# Fitting a nanobody to a Streptomyces RelE/StbE protein

The binder covers a patch of beta sheet, two neighbouring stretches of loop and the start of a helix, a surface where nonpolar side chains lie among arginines and other polar groups. This patch belongs to the mRNA interferase RelE/StbE from Streptomyces.

Target sequence: MATYEIRFVTEAARQRDSLPAGARRELEKALKEMKANPFKKGKKGSNEVWYWDFGSTGQIMYLVSNRIVTVTVLRLTYV

Starting nanobody: QLQLVESGGGLVQPGGSLRLSCEASGFTVSDYVVGWYRQAPGKQRELVAFIVPVGITYYADSVKGRFTISRDNAKNTVYLQMNSLRPEDTAIYYCAAEDVLGPEYSVYWGKGTPVTVSS

Predicted structure:
Amino acid sequence: MATYEIRFVTEAARQRDSLPAGARRELEKALKEMKANPFKKGKKGSNEVWYWDFGSTGQIMYLVSNRIVTVTVLRLTYV
Amino acid sequence: QLQLVESGGGLVQPGGSLRLSCEASGFTVSDYVVGWYRQAPGKQRELVAFIVPVGITYYADSVKGRFTISRDNAKNTVYLQMNSLRPEDTAIYYCAAEDVLGPEYSVYWGKGTPVTVSS
């Protein structure tokens, strides 16, 4: 079974590093699930962009490449 | 050599418009996440907009509705059309290309183009 590499673009990495500790733990849980199957709880949006909820108010915006087996996080939203 | 060259910055009055260009050489811009960032004196660099390989765009709330990012693949160039400019848009604007589809992740930054919005 493939394990997806998680990549963060510059803005997403900044957002991740700015999360409160509780939200950061919820993000890490979501990332672990995405590594195994980025489609399982993903919601496909327009133009090949995917969304995955984390915690009660968080959302991950990401791309999937099956060719290089990667998930690229483009943006995090957290309230 | 792999390069990003920004151009189009300058001095403009409030309410005016500018178009920034980010020309890439040494790689195909449509294979990258290309973003515009800006940094005002004394502030942290912030995202303005990005365009992804499939053509989806994203904008920071502070510029949404006023700025438009676009890509011309024939010229290997990404643009930022800035309308209804405000003094708070004053900053050095940087282009960045992020290799999200390559075997290893990498980021290339331009040197920046200054934009001043002032009477």

All structures and binding changes here come from computer prediction, with no laboratory measurement. Each candidate makes one or more swaps in the current lead, the best design so far. Residues are numbered sequentially along each chain, not by an antibody scheme, and belong to the binder unless marked as the target's.

## 1. Y58R, G102D and Y105D

In CDR2, Y58 lies against target R75 and hydrogen-bonds to it. In CDR3, the G102 backbone bonds to target R7, which Y105 also touches. Are Y58R, G102D and Y105D likely to make the binder stickier?

Result: No, likely far less sticky, and the starting design stays. No reliable bound arrangement emerges. Repulsion between R58 and target R75 may contribute, but the swaps cannot be separated.

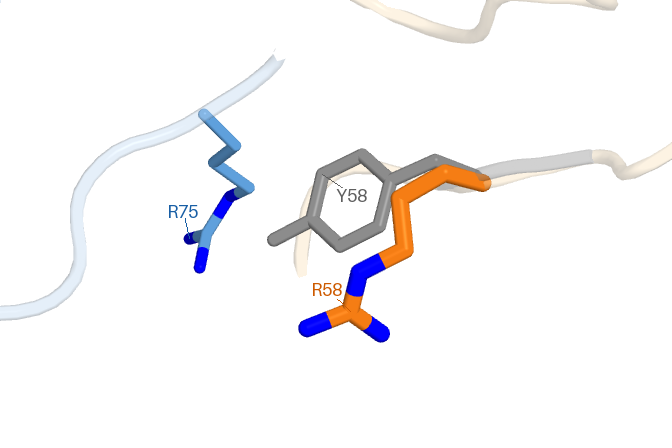
Y58R overlaid on the earlier pose beside target R75, with the old side chain gray, the new one orange and the target blue. Only one of the repeated predictions is pictured each time, with dashes for its possible hydrogen bonds; the text counts only contacts that most of the models share.

## 2. V33Y, I56F and G102S

V33 in CDR1 touches target V9, I56 in CDR2 meets target N47 and V49, and G102 bonds to target R7 through its backbone. How would you describe the impact of V33Y, I56F and G102S?

Result: Positive, most likely, and this becomes the current lead. Both rings keep the old contacts and reach further, Y33 to target L74 and F56 to target M61, while S102 retains the backbone bond. Elsewhere, P103 gains target I68 and Y37 leaves target T10. Fuller coverage of nonpolar surface plausibly helps, though no single swap can claim the gain.

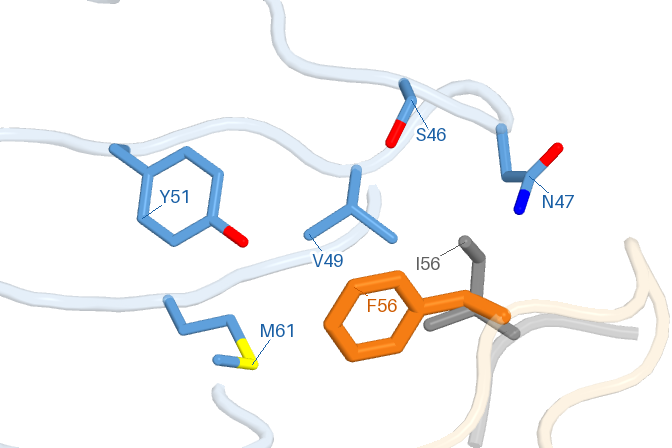
I56F among target S46, N47, V49, Y51 and M61.

## 3. Y33R

Y33 rests on target V9 and L74. Does Y33R cost us anything in binding?

Result: Yes, a large loss is predicted, and Y33 stays. The binder can no longer be placed with confidence. These two greasy side chains probably offer arginine's charge nothing to replace the water it would shed.

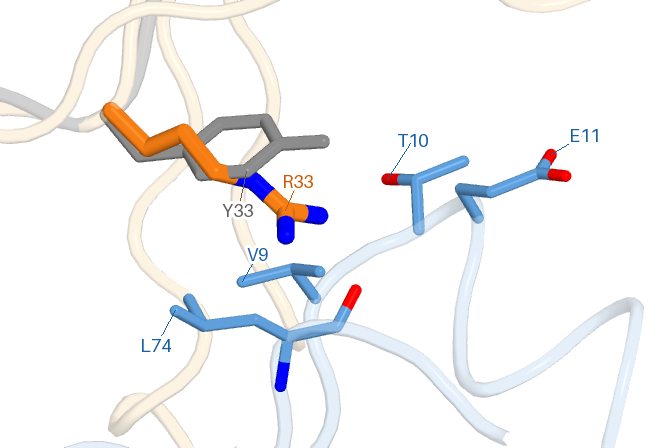
Y33R overlaid on the earlier pose near target V9, T10, E11 and L74.

## 4. V54Y and Y105F

V54 in CDR2 touches target N47, and Y105 leans on target R7. Are V54Y and Y105F likely to make the binder stickier?

Result: No, likely about unchanged, so neither is kept. Y54 shifts to target E48 and L63, while F105 touches target R7, F8, V9 and T72. The wider contact brings no evident benefit; the swaps may each be neutral or may cancel out.

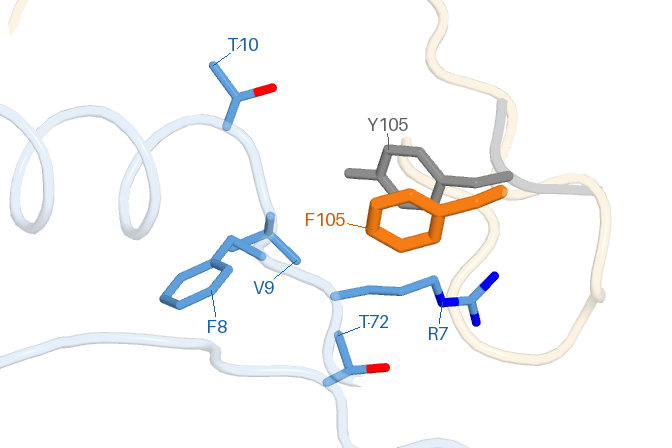
Y105F beside target R7, F8, V9, T10 and T72.

## 5. F50H, Y105L and V107Y

F50 in CDR2 sits against target L74. In CDR3, Y105 meets target R7 and V107 grazes target T10. What impact do F50H, Y105L and V107Y have on binding?

Result: Strongly negative, most likely, and the current lead stands. No convincing complex is predicted, so there are no new contacts to read. One possible cause is that histidine is too polar a partner for target L74.

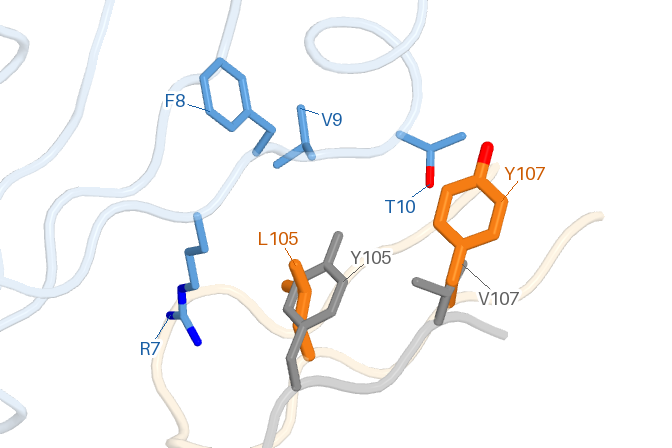
Y105L and V107Y near target R7, F8, V9 and T10.

## 6. E98W

E98 in CDR3 touches target V9 and T10, hydrogen-bonding to both the backbone and side chain of that threonine. Does E98W cost us any binding?

Result: Yes, predicted binding falls sharply, and E98 stays. The binder finds no dependable placement. A carboxylate suits the exposed hydrogen-bond donors at the start of a helix; tryptophan cannot accept those bonds and may also be too bulky.

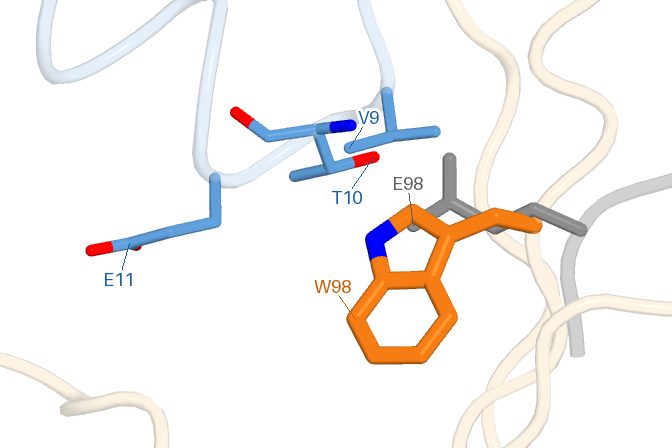
E98W overlaid on the earlier pose beside target V9, T10 and E11.

## 7. Y58L

Y58 offers target R75 both a ring to lie against and a hydrogen bond. Is Y58L likely to make the binder stickier?

Result: No, likely much less sticky, so the swap is dropped. L58 touches target M61 and R75, but the hydrogen bond is gone. This suggests that the arginine needs a polar partner and that aliphatic contact is a poor substitute.

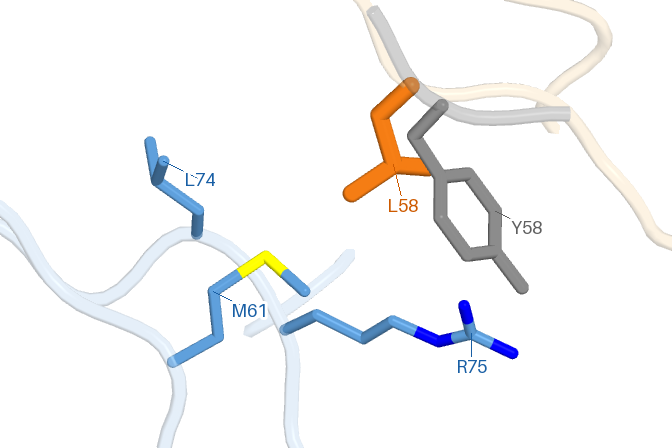
Y58L beside target M61, L74 and R75.

## 8. Y58D and P103F

Y58 bonds to target R75. P103 in CDR3 touches target I68 and makes a backbone hydrogen bond to target R7. How would you describe the impact of Y58D and P103F?

Result: Positive, most likely, and both enter the current lead. D58 forms a salt bridge with target R75, although framework K64 now brings a like charge near that arginine. F103 keeps proline's contacts. The gain could come from the charge pair, from a larger nonpolar face against target I68, or from both.

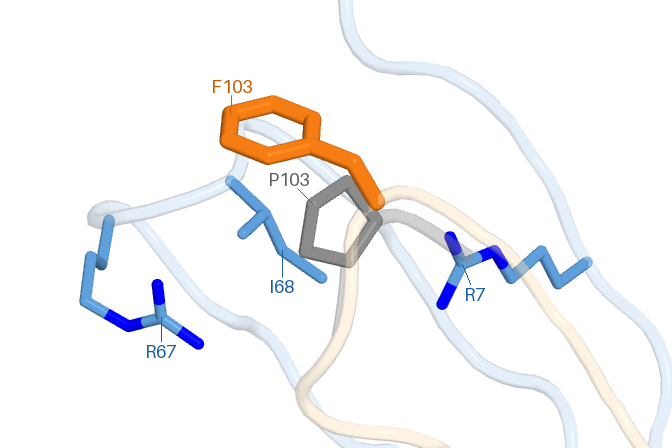
P103F near target R7, R67 and I68.

## 9. F50Y and F103Y

F50 presses on target L74, while F103 meets target I68 and bonds through its backbone to target R7. Do F50Y and F103Y cost us anything?

Result: Yes, a great deal of predicted binding, so both phenylalanines stay. Y50 only brushes target M61 and L74, whereas Y103 keeps its contacts, and K64 moves away from target R75. The loosened packing hints that a hydroxyl fits badly at position 50, though neither swap is tested alone.

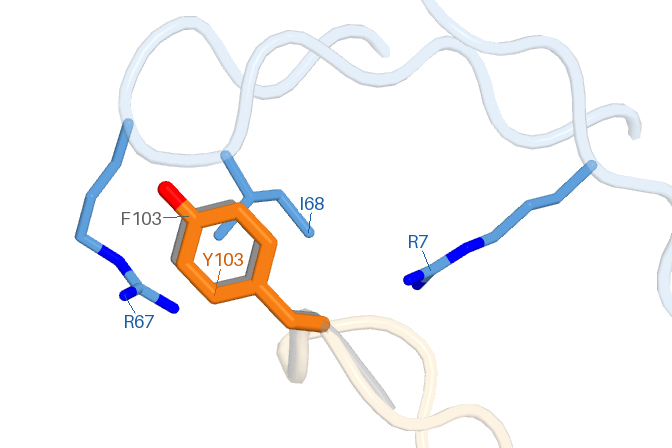
F103Y near target R7, R67 and I68.

## 10. Y33N, F50N and V100I

Y33 covers target V9 and shares target L74 with F50, while V100 in CDR3 touches target T72. Are Y33N, F50N and V100I likely to make the binder stickier?

Result: No, likely less sticky, and none is kept. N33 scarcely reaches target V9, and N50 has no lasting contact. I100 keeps target T72 and adds a backbone bond to target R7, while K64 leaves target R75. Losing two rings from a nonpolar patch probably outweighs any benefit.

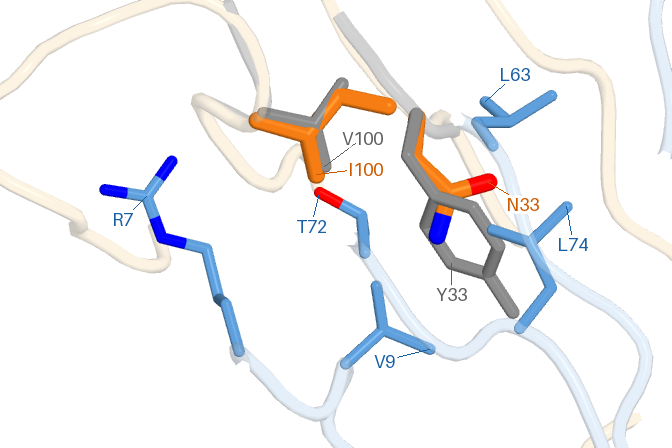
V100I and Y33N with target R7, V9, L63, T72 and L74.

## 11. D58E, S102D and Y105W

D58 pairs with target R75, while the S102 backbone and Y105 both engage target R7. What is the impact of D58E, S102D and Y105W?

Result: Strongly negative, most likely, leaving the current lead in place. E58 keeps the salt bridge and lies against target M61 and R75. D102 keeps the backbone bond, and W105 spreads over target R7, F8, V9 and T72. These contacts do not explain the loss.

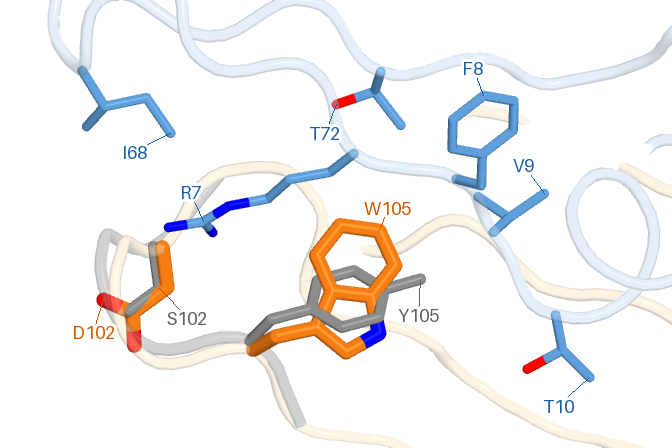
Y105W and S102D with target R7, F8, V9, T10, I68 and T72.

## 12. D58N, F103P and E104D

D58 makes the salt bridge with target R75. F103 meets target I68 and R7, and its CDR3 neighbour E104 just grazes target R7. Do D58N, F103P and E104D cost us any binding?

Result: Yes, some is predicted to be lost, and the candidate is set aside. N58 holds target R75 by a neutral hydrogen bond, while P103 and D104 keep their predecessors' contacts. Both the charge and the ring introduced in candidate 8 are gone, and either could account for the decline.

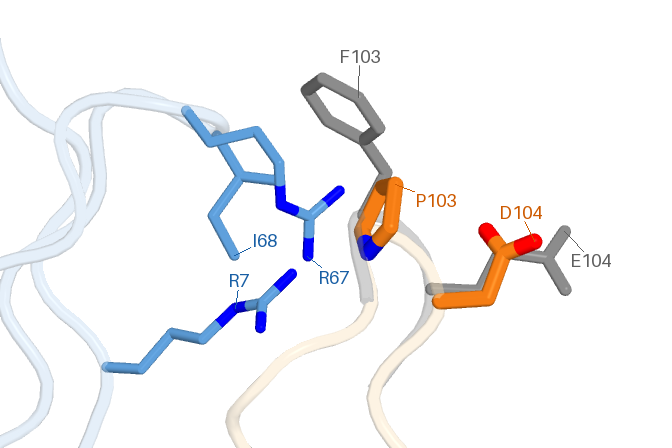
F103P and E104D near target R7, R67 and I68.

## 13. F56N, D58H and Y105F

F56 covers target V49 and M61, D58 pairs with target R75, and Y105 rests on target R7. Are F56N, D58H and Y105F likely to make the binder stickier?

Result: No, likely far less sticky, and the current lead holds. N56 touches only target V49, H58 lies against target R75 and hydrogen-bonds to it, and F105 adds target F8, V9 and T72. F50 slides from target L74 to target M61 and R75, K64 moves off that arginine, and F103 loses its backbone bond. Removing the ring at 56 may unsettle the wider interface.

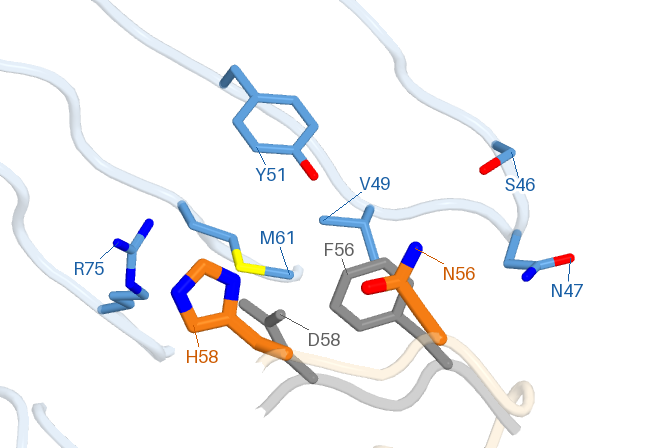
F56N and D58H among target N47, V49, Y51, M61 and R75.

## 14. V54S

V54 sits against N47 in a target loop. How would you describe the impact of V54S?

Result: Positive, most likely, and S54 joins the current lead. Serine still touches target N47 and adds a hydrogen bond to its backbone. A small hydroxyl-bearing side chain seems to suit this polar spot: valine's cannot make that bond, and the longer tyrosine of candidate 4 reaches elsewhere.

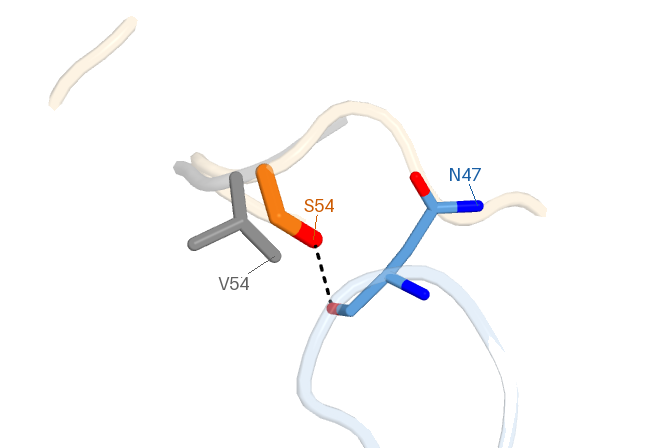
V54S beside target N47.

## 15. D58H

D58 forms a salt bridge with target R75, with K64 close by. Does D58H cost us anything?

Result: No, predicted binding holds about level, and without a gain D58 stays. H58 rests against target R75 and hydrogen-bonds to it, while K64 no longer sits near that charge. A negative charge therefore appears optional here. This also points to F56N in candidate 13, since Y105F is tolerated in candidate 4, albeit alongside another swap.

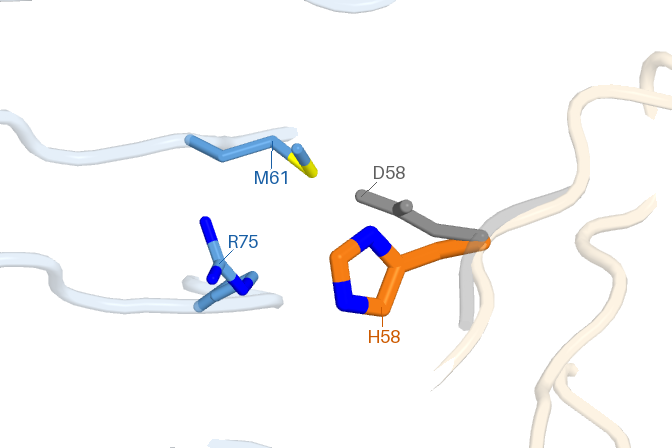
D58H beside target M61 and R75.

## 16. S102L and Y105V

S102 bonds to target R7 through its backbone, and Y105 lies against the same arginine. Are S102L and Y105V likely to make the binder stickier?

Result: No, likely much less sticky, and both are discarded. L102 keeps the backbone bond and V105 still touches target R7, but F103 loses its own backbone bond to that residue. Extra bulk at 102 or the missing ring at 105 may distort the loop.

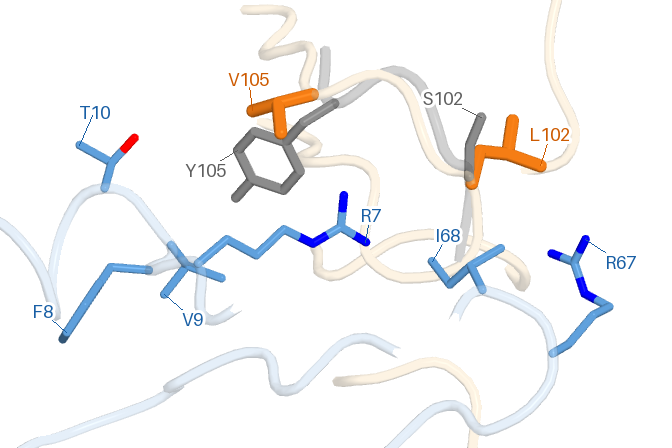
S102L and Y105V with target R7, F8, V9, T10, R67 and I68.

## What this target wants

The best design is candidate 14, carrying V33Y, V54S, I56F, Y58D, G102S and P103F. It is predicted to bind far better than the start, with a confidently modelled interface.

Final sequence: QLQLVESGGGLVQPGGSLRLSCEASGFTVSDYYVGWYRQAPGKQRELVAFIVPSGFTDYADSVKGRFTISRDNAKNTVYLQMNSLRPEDTAIYYCAAEDVLSFEYSVYWGKGTPVTVSS

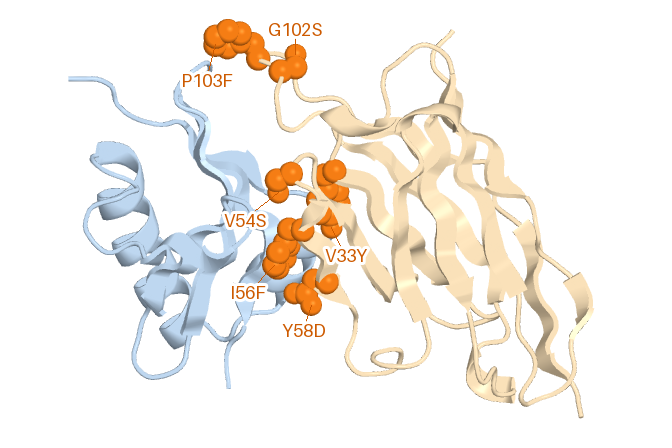
The final complex, with the target pale blue, the binder pale orange and side chains that differ from the start as orange spheres.

The predictions favor aromatic cover for the target's nonpolar surface: Y33 over target V9 and L74, F50 alongside V52 on target L74, F56 over target V49 and M61, and F103 against target I68. Of these positions, only 33 is tested alone.

Around that core, they favor well-matched polar partners: serine at 54 for the backbone of target N47, glutamate at 98 for target T10, and aspartate or histidine at 58 for target R75. CDR3 holds target R7 and R67 through backbone bonds, and fares best with a small residue at 102 and tyrosine, or perhaps phenylalanine, at 105.

They argue against arginine at 33, leucine at 58 and tryptophan at 98. With less certainty, because those swaps come in groups, they also discourage polar replacements for F50 or F56 and aliphatic ones for Y105.